Substitutions in a minibinder against a dioxygenase beta subunit

The target is the beta subunit of an aromatic-ring-hydroxylating dioxygenase from Alcaligenaceae.

Target sequence: MKMIAPDAELRTNIEDFLIAEARMLDQRRFEEWASLFTEDGYYWAPSKPEQQDPWNEVSLFFDDREIMENRIARLRHPKIYAQLPASRAVRQISNIKIDDHEEGGLIQAHSTFFMFEHRPTLPHPVERIFAGHVTHCLLRSDGTFKIASKKVLIANCDAVHDPMFVYF

Starting binder sequence: SREEEKRRFKKIKKRLSDEDFEKIKEIYLRRFGALPAKRFLLNLEKEGIINEEDRKFILKQLFGGYLDEEFLKDR

Backbone model:
């Protein structure tokens, strides 16, 4: 039996999940977003297109749940807002491809995104565009999914970046 | 408060070797992925140089709070 035909409903459910995740991030619902990760889940954004090992080479992000909670708390800190105004982001998700087999109950979903970030700083606002390739490693859970890992390879990952005030 | 955070970090800094303190500064200045930094701090905890509360405090300062360069100056 091939896995081709049974994936239509699965594809729709994964698409809905990715759209919901994107809305959480755009709406700055970071705590809800972090809760989508499994307890031992992680978030990885390489700093080079060819990076293979996040432990031994510097990454833009390589966070577990505890680190994500700390970064999110920083984004909520009132003193941070007085110095670094909150970013407003809009992103689009497209080009969704789901691998045709599950391994250990995990499903790999690939997508691309474009994101516009507006930071209303003074004297002039700072605006950034990000685009990249995303791999979600998803675990089926209670009629939806949890994220076991998320890898985000932005097109300019090896450029010099100002500090990140968003998650992708 | 910020004054309490400065005092706590100053106490921790006195227990760190110069090499370990320089590594914490490097982590802060590079603002890179956090798990290798957490692993480094867990190793300091395993060696008894810092305790669990110190590790969580340092992680919060590096990634969760605004830690300006004044915290990291040699004192």
């Amino acid at each position: 039996m091939k896995m081709i035909a049974p994936d239509a409903e699965l594809r729709t459910n994964i698409e809905d999940f990715l759209i919901a995740e994107a809305r959480m991030l755009d709406q700055r619902r970071f705590e809800e977003w972090a809760s989508l990760f499994t307890e031992d889940g992680y978030y990885w954004a390489p700093s080079k297109p060819e990076q293979q090992d996040p432990w031994n080479e510097v990454s833009l992000f390589f966070d577990d749940r505890e680190i994500m909670e700390n970064r999110i708390a920083r984004l909520r800190h009132p003193k941070i807002y007085a110095q670094l105004p909150a970013s407003r982001a809009v992103r689009q998700i497209s080009n969704i491809k789901i691998d045709d087999h599950e391994e250990g109950g995990l499903i790999q979903a690939h997508s691309t995104f474009f994101m516009f970030e507006h930071r209303p700083t003074l004297p002039h606002p700072v605006e950034r565009i990000f685009a990249g390739h995303v791999t979600h490693c998803l675990l089926r859970s209670d009629g939806t999914f949890k994220i076991a890992s998320k890898k985000v390879l932005i097109a300019n990952c090896d450029a010099v970046h100002d500090p990140m005030f968003v998650y992708f | 408060s910020r004054e309490e955070e400065k005092r706590r970090f100053k106490k921790i800094k006195k227990r760190l070797s110069d090499e370990d303190f320089e590594k914490i500064k490097e982590i802060y200045l590079r603002r890179f992925g956090a798990l290798p930094a957490k692993r480094f701090l867990l190793n300091l905890e395993k060696e008894g140089i810092i305790n669990e509360e110190d590790r969580k405090f340092i992680l919060k300062q590096l990634f969760g709070g605004y830690l300006d360069e004044e915290f990291l100056k040699d004192r």

All structures and binding outcomes here come from computation, not from measurement.

The first mutant changes binder lysine 56 to isoleucine, at a fourth-helix position that only grazes target Glu66. Predicted affinity decreases sharply, and the starting design remains the incumbent. No reliable binding pose emerges. Losing a positive charge near the glutamate may matter, but so faint a contact hardly explains the effect.

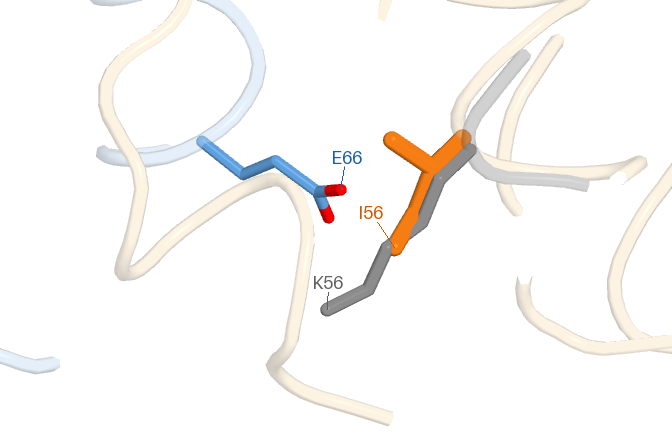
Lysine 56 to isoleucine, overlaid on the earlier pose near target Glu66, with the old side chain gray, the new one orange and target residues blue. Only one of the repeated predictions is pictured each time, with dashes for its possible hydrogen bonds; the text goes by what most predictions agree on, which may be fewer bonds.

Next comes alanine 34 to glycine in the binder's third helix, where the alanine rests against target Ile67. The substitution is predicted to stabilize the complex, and this mutant becomes the incumbent. Gly34 merely brushes the target, but binder Leu35 and Lys38 now reach Ile67, and binder Gly33 forms a backbone hydrogen bond with target Phe62. Removing the methyl group probably lets this segment settle closer.

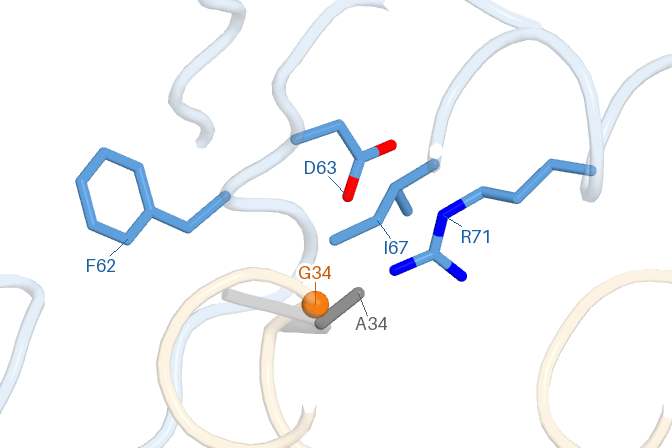
Alanine 34 to glycine, with target Phe62, Asp63, Ile67 and Arg71.

Binder leucine 35 to methionine alters a residue that lies against target Trp55, Phe62, Asp63, Asp64 and Ile67 and bonds backbone to backbone with Phe62. Predicted binding is essentially unchanged, so the incumbent stays. Methionine trades target Ile67 for Tyr42 and keeps the rest, suggesting that either flexible hydrophobic side chain fills this site.

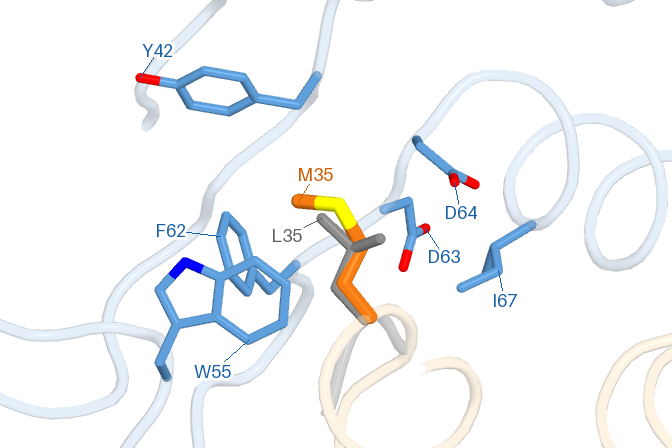
Leucine 35 to methionine, with target Tyr42, Trp55, Phe62, Asp63, Asp64 and Ile67.

In a binder loop, arginine 31 to glutamine replaces a positive charge close to the equally positive target Arg74. Predicted affinity holds level, and the substitution is set aside. Glutamine hydrogen-bonds to target Arg74, makes a backbone hydrogen bond to Arg71 and leans on Pro163. Why these favorable-looking contacts bring no gain is unclear.

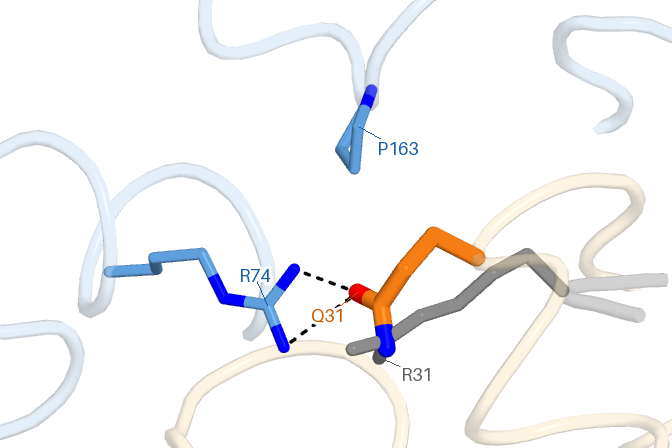
Arginine 31 to glutamine, with target Arg74 and Pro163.

The next mutant combines arginine 31 to lysine, glycine 33 to arginine, leucine 35 to phenylalanine and leucine 62 to tyrosine. Binder Arg31 sits near target Arg74, Gly33 bonds to the Phe62 backbone, Leu35 occupies the site by Trp55, and Leu62 has no lasting contact. Predicted binding is weaker than the incumbent's. The pose moves, Arg33 loses the backbone bond, and Phe35 touches only target Trp55, Phe62 and Ile67. Added bulk at 33 or 35 may be responsible, though neither is isolated here.

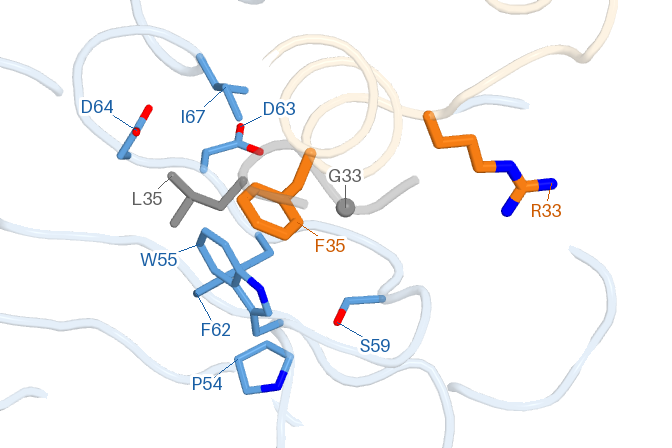
Leucine 35 to phenylalanine and glycine 33 to arginine, with target residues including Trp55, Phe62 and Ile67.

Another combination brings leucine 29 to arginine, arginine 31 to glutamine, leucine 35 to methionine and proline 36 to asparagine. Binder Leu29 has no lasting contact, Arg31 is near target Arg74, and Leu35 and Pro36 both lie against target Trp55 and Phe62. Predicted affinity increases, and the new incumbent carries all four along with Gly34.

Binder Asn36 hydrogen-bonds to the backbone of target Pro54, Gln31 engages target Arg71, Arg74, Pro163 and Phe165, and Arg29 skims Pro163. The backbones of binder Gln61, Gly64 and Gly65 also gain hydrogen bonds to Arg74. Since the substitutions at 31 and 35 are neutral alone, the gain presumably comes from the other two or from the combination.

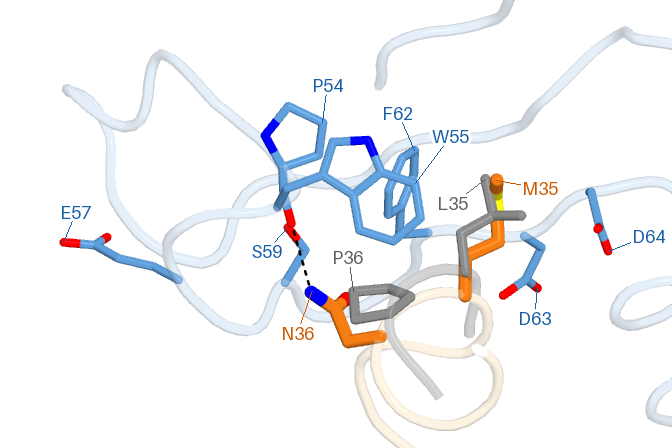
Leucine 35 to methionine and proline 36 to asparagine, with target residues including Pro54, Trp55 and Phe62.

Binder glycine 33 to glutamate puts a side chain on a loop residue whose backbone now pairs with that of target Ser59. This is predicted to destabilize the complex severely, and it is dropped. The mutant has no dependable pose. A tight fit, or a backbone conformation that favors glycine, could leave no place for glutamate.

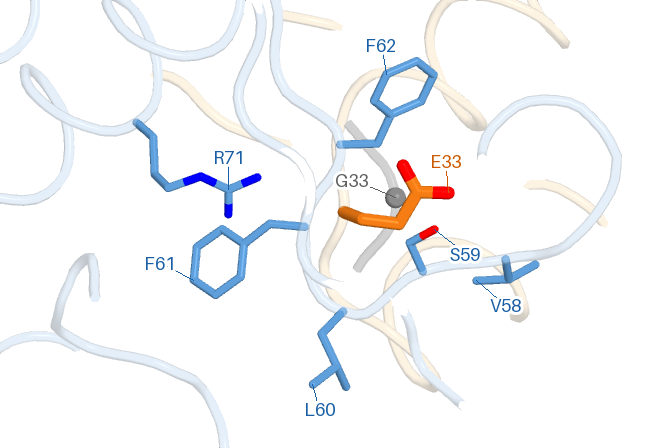
Glycine 33 to glutamate, with target Val58, Ser59, Leu60, Phe61, Phe62 and Arg71.

Next door, binder phenylalanine 32 to lysine removes a ring that rests on target Leu60. Predicted binding is about the same, and the incumbent keeps its place. Lysine lies along target Val58 and Leu60, its hydrocarbon stem apparently standing in for the ring.

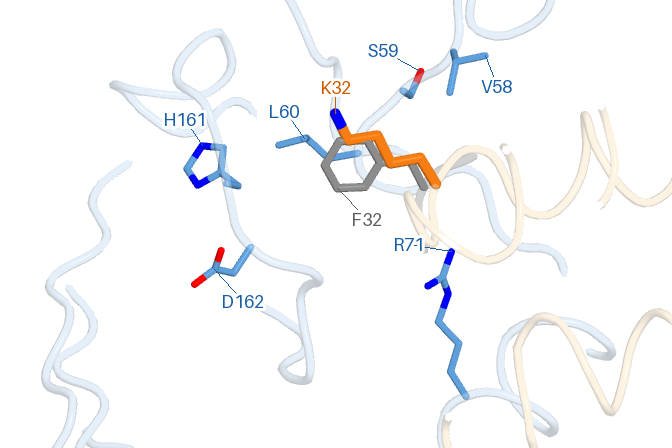
Phenylalanine 32 to lysine, with target residues including Val58 and Leu60.

With leucine 62 to phenylalanine, the binder changes at a residue that reaches target Arg74 only through a backbone hydrogen bond. Predicted affinity decreases, so leucine is retained. That bond survives and binder Phe63 adds one, but binder Gly64 loses its bond to Arg74 and Gln31 leaves target Phe165. The larger ring may act indirectly, by disturbing the binder's own packing.

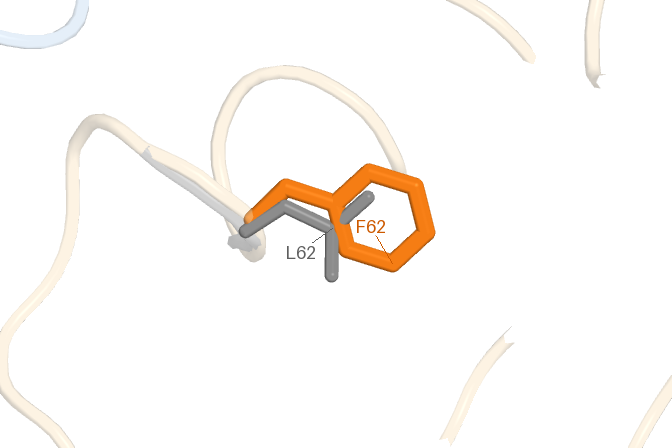
Leucine 62 to phenylalanine, with no target residue near enough to draw.

Binder glutamine 31 to leucine replaces the residue that hydrogen-bonds to target Arg71 and Arg74 and touches Pro163 and Phe165. The result is weaker predicted binding, and Gln31 stays. Leucine keeps the backbone bond to Arg71 but merely rests against Arg74, which also loses its bonds to binder Gln61, Gly64 and Gly65. In this incumbent, the glutamine amide seems to help hold Arg74 in place for its other partners.

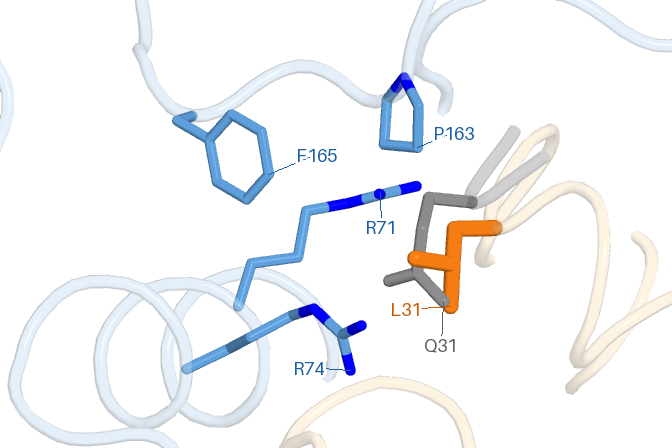
Glutamine 31 to leucine, with target Arg71, Arg74, Pro163 and Phe165.

The following mutant joins phenylalanine 32 to serine, arginine 39 to serine, glycine 64 to asparagine and tyrosine 66 to methionine. These binder residues meet, respectively, target Leu60, Trp55, Arg74 and the patch of His77, Lys79 and Gln83. Predicted affinity decreases steeply, leaving the incumbent in place. Ser32 still touches Leu60, but Ser39 hardly reaches Trp55, Asn64 loses the Arg74 bond, and Met66 keeps only His77. The losses probably add up, and none can be singled out.

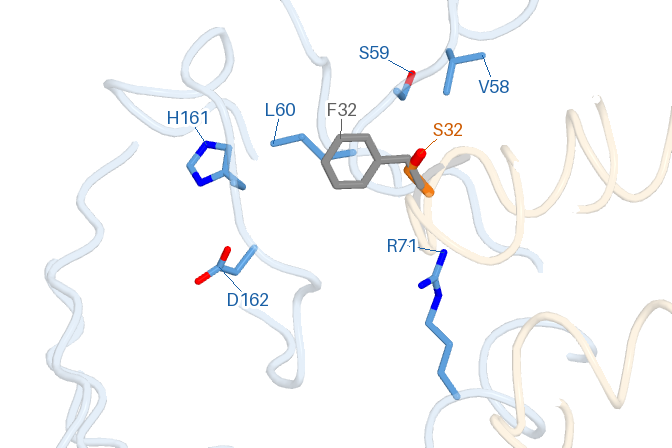
Phenylalanine 32 to serine, with target residues including Val58 and Leu60.

Binder glycine 33 to serine revisits the backbone pairing with target Ser59. The substitution is predicted to destabilize the complex and is not kept. Serine hydrogen-bonds to the Ser59 backbone and touches target Phe62, but binder Gln31 comes away from target Pro163 and Phe165, and binder Gln61 from Arg74. Even a small side chain here seems to displace the loop.

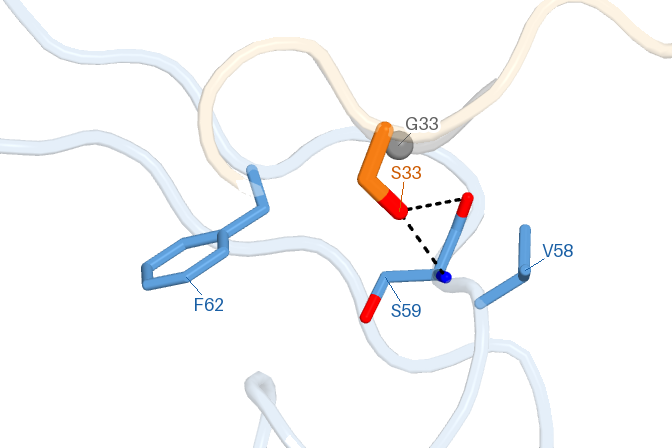
Glycine 33 to serine, with target Val58, Ser59 and Phe62.

Phenylalanine 32 to histidine gives the binder a more polar ring where it meets target Leu60. Predicted affinity barely moves, and the incumbent stands. Histidine keeps that contact, while binder Gly33 gains a backbone bond to target Phe62 and Gln31 loses target Phe165. As with lysine, the position appears tolerant.

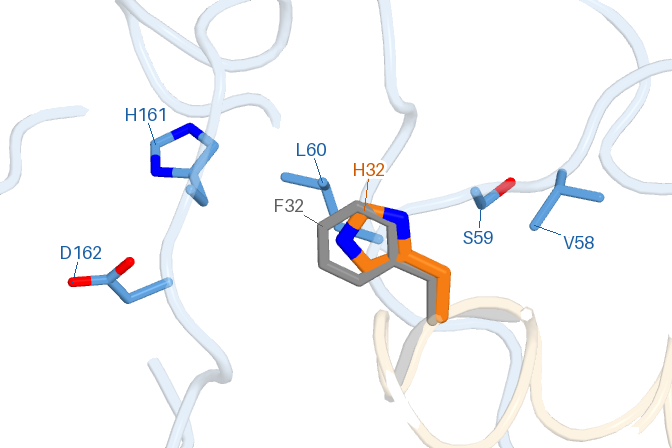
Phenylalanine 32 to histidine, with target residues including Val58 and Leu60.

Methionine 35 to alanine comes together with leucine 59 to alanine, phenylalanine 63 to tyrosine and leucine 67 to isoleucine. Binder Met35 fills the site by target Trp55 and Phe62, Leu59 grazes target Glu66, Ile67 and Asn70, Phe63 covers target Ile67 and Arg71, and Leu67 contacts target Arg74 and Gln83. Predicted binding is far weaker, and all four are discarded. No trustworthy pose remains. Emptying the site at 35 is a plausible cause, but the other substitutions could matter as much.

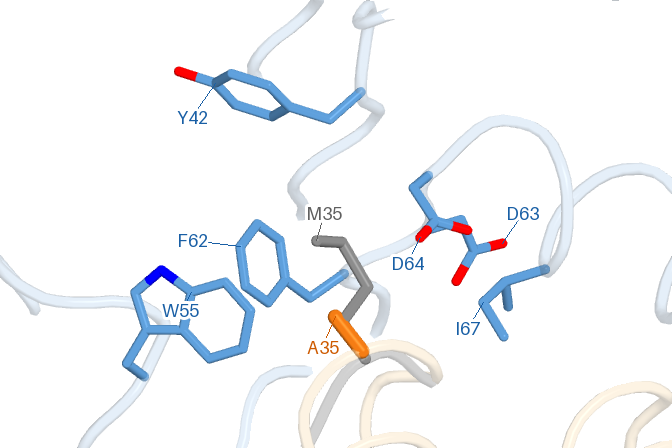
Methionine 35 to alanine, with target residues including Trp55, Phe62 and Asp64.

Another mutant carries glycine 33 to tyrosine, arginine 39 to lysine, phenylalanine 63 to methionine and tyrosine 66 to arginine. The original binder residues touch, in order, target Ser59, Trp55, Ile67 with Arg71, and the His77 patch. The set is predicted to destabilize the complex greatly, so the incumbent holds. Lys39 and Met63 keep their partners and Arg66 hydrogen-bonds to His77, but the pose shifts, Tyr33 loses Ser59, and binder Gln31 loses target Arg71, Pro163 and Phe165. Tyr33 is a suspect, given the earlier results there, though its share is unknown.

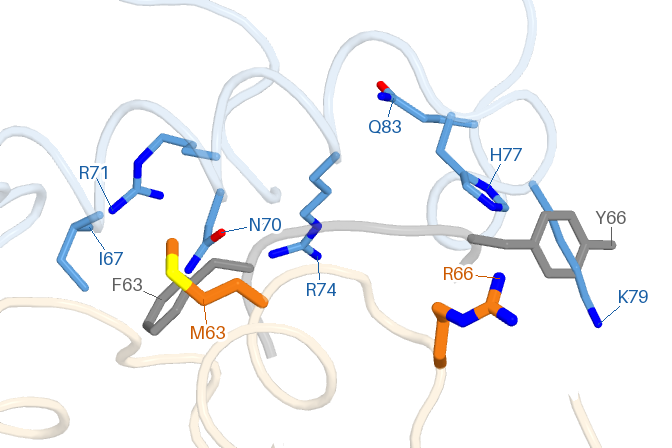
Phenylalanine 63 to methionine and tyrosine 66 to arginine, with target residues including Ile67, Arg71 and His77.

Binder methionine 35 to leucine restores the original residue against target Trp55, Phe62, Asp63 and Asp64. Predicted binding is no different to speak of, and methionine stays. Leucine makes the same contacts, including the Phe62 backbone bond, so the two again look interchangeable.

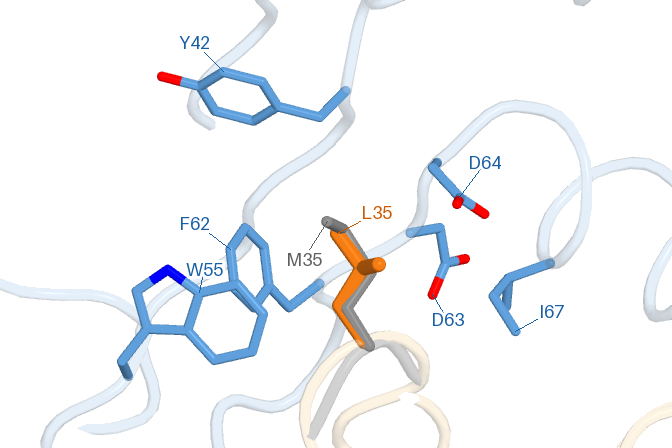
Methionine 35 to leucine, with target residues including Trp55, Phe62, Asp63 and Asp64.

The best design overall carries leucine 29 to arginine, arginine 31 to glutamine, alanine 34 to glycine, leucine 35 to methionine and proline 36 to asparagine. Its predicted binding is much stronger than the starting design's, and its interface is modelled with confidence.

Final binder sequence: SREEEKRRFKKIKKRLSDEDFEKIKEIYRRQFGGMNAKRFLLNLEKEGIINEEDRKFILKQLFGGYLDEEFLKDR

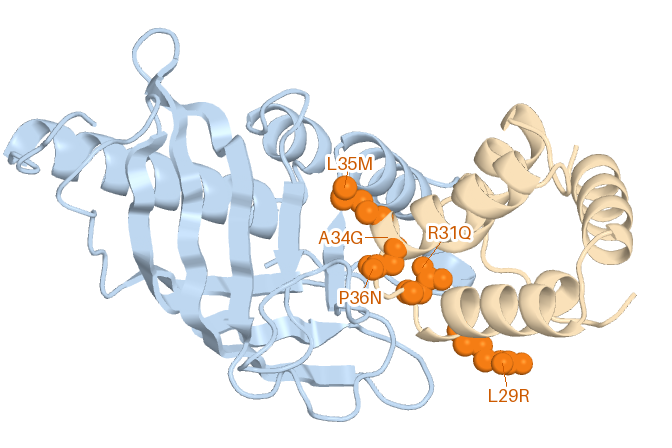
The final complex, with the target pale blue, the binder pale orange and side chains that differ from the start as orange spheres.

Against this target, the predictions favor glycine at binder positions 33 and 34, where the chain runs close to the target, followed by leucine or methionine at 35 against target Trp55 and Phe62. They also favor surrounding target Arg74 with hydrogen bonds, from binder Gln31 and from the backbone at 61, 62, 64 and 65. Position 32 accepts phenylalanine, lysine or histidine over target Leu60.

Other features of the favored design are never tested alone. Binder Asn36 bonds to the backbone of target Pro54, Lys38 forms salt bridges with target Asp64 and Glu66, and Arg39 lies on target Trp55. Binder Phe63 covers target Ile67 and Arg71, Tyr66 sits on the His77 patch, and Leu67 meets target Arg74 and Gln83.

The predictions argue against adding a side chain at binder position 33, and against leucine at 31, isoleucine at 56 and phenylalanine at 62. Those last two cases show that a side chain with little direct contact can still matter to predicted binding.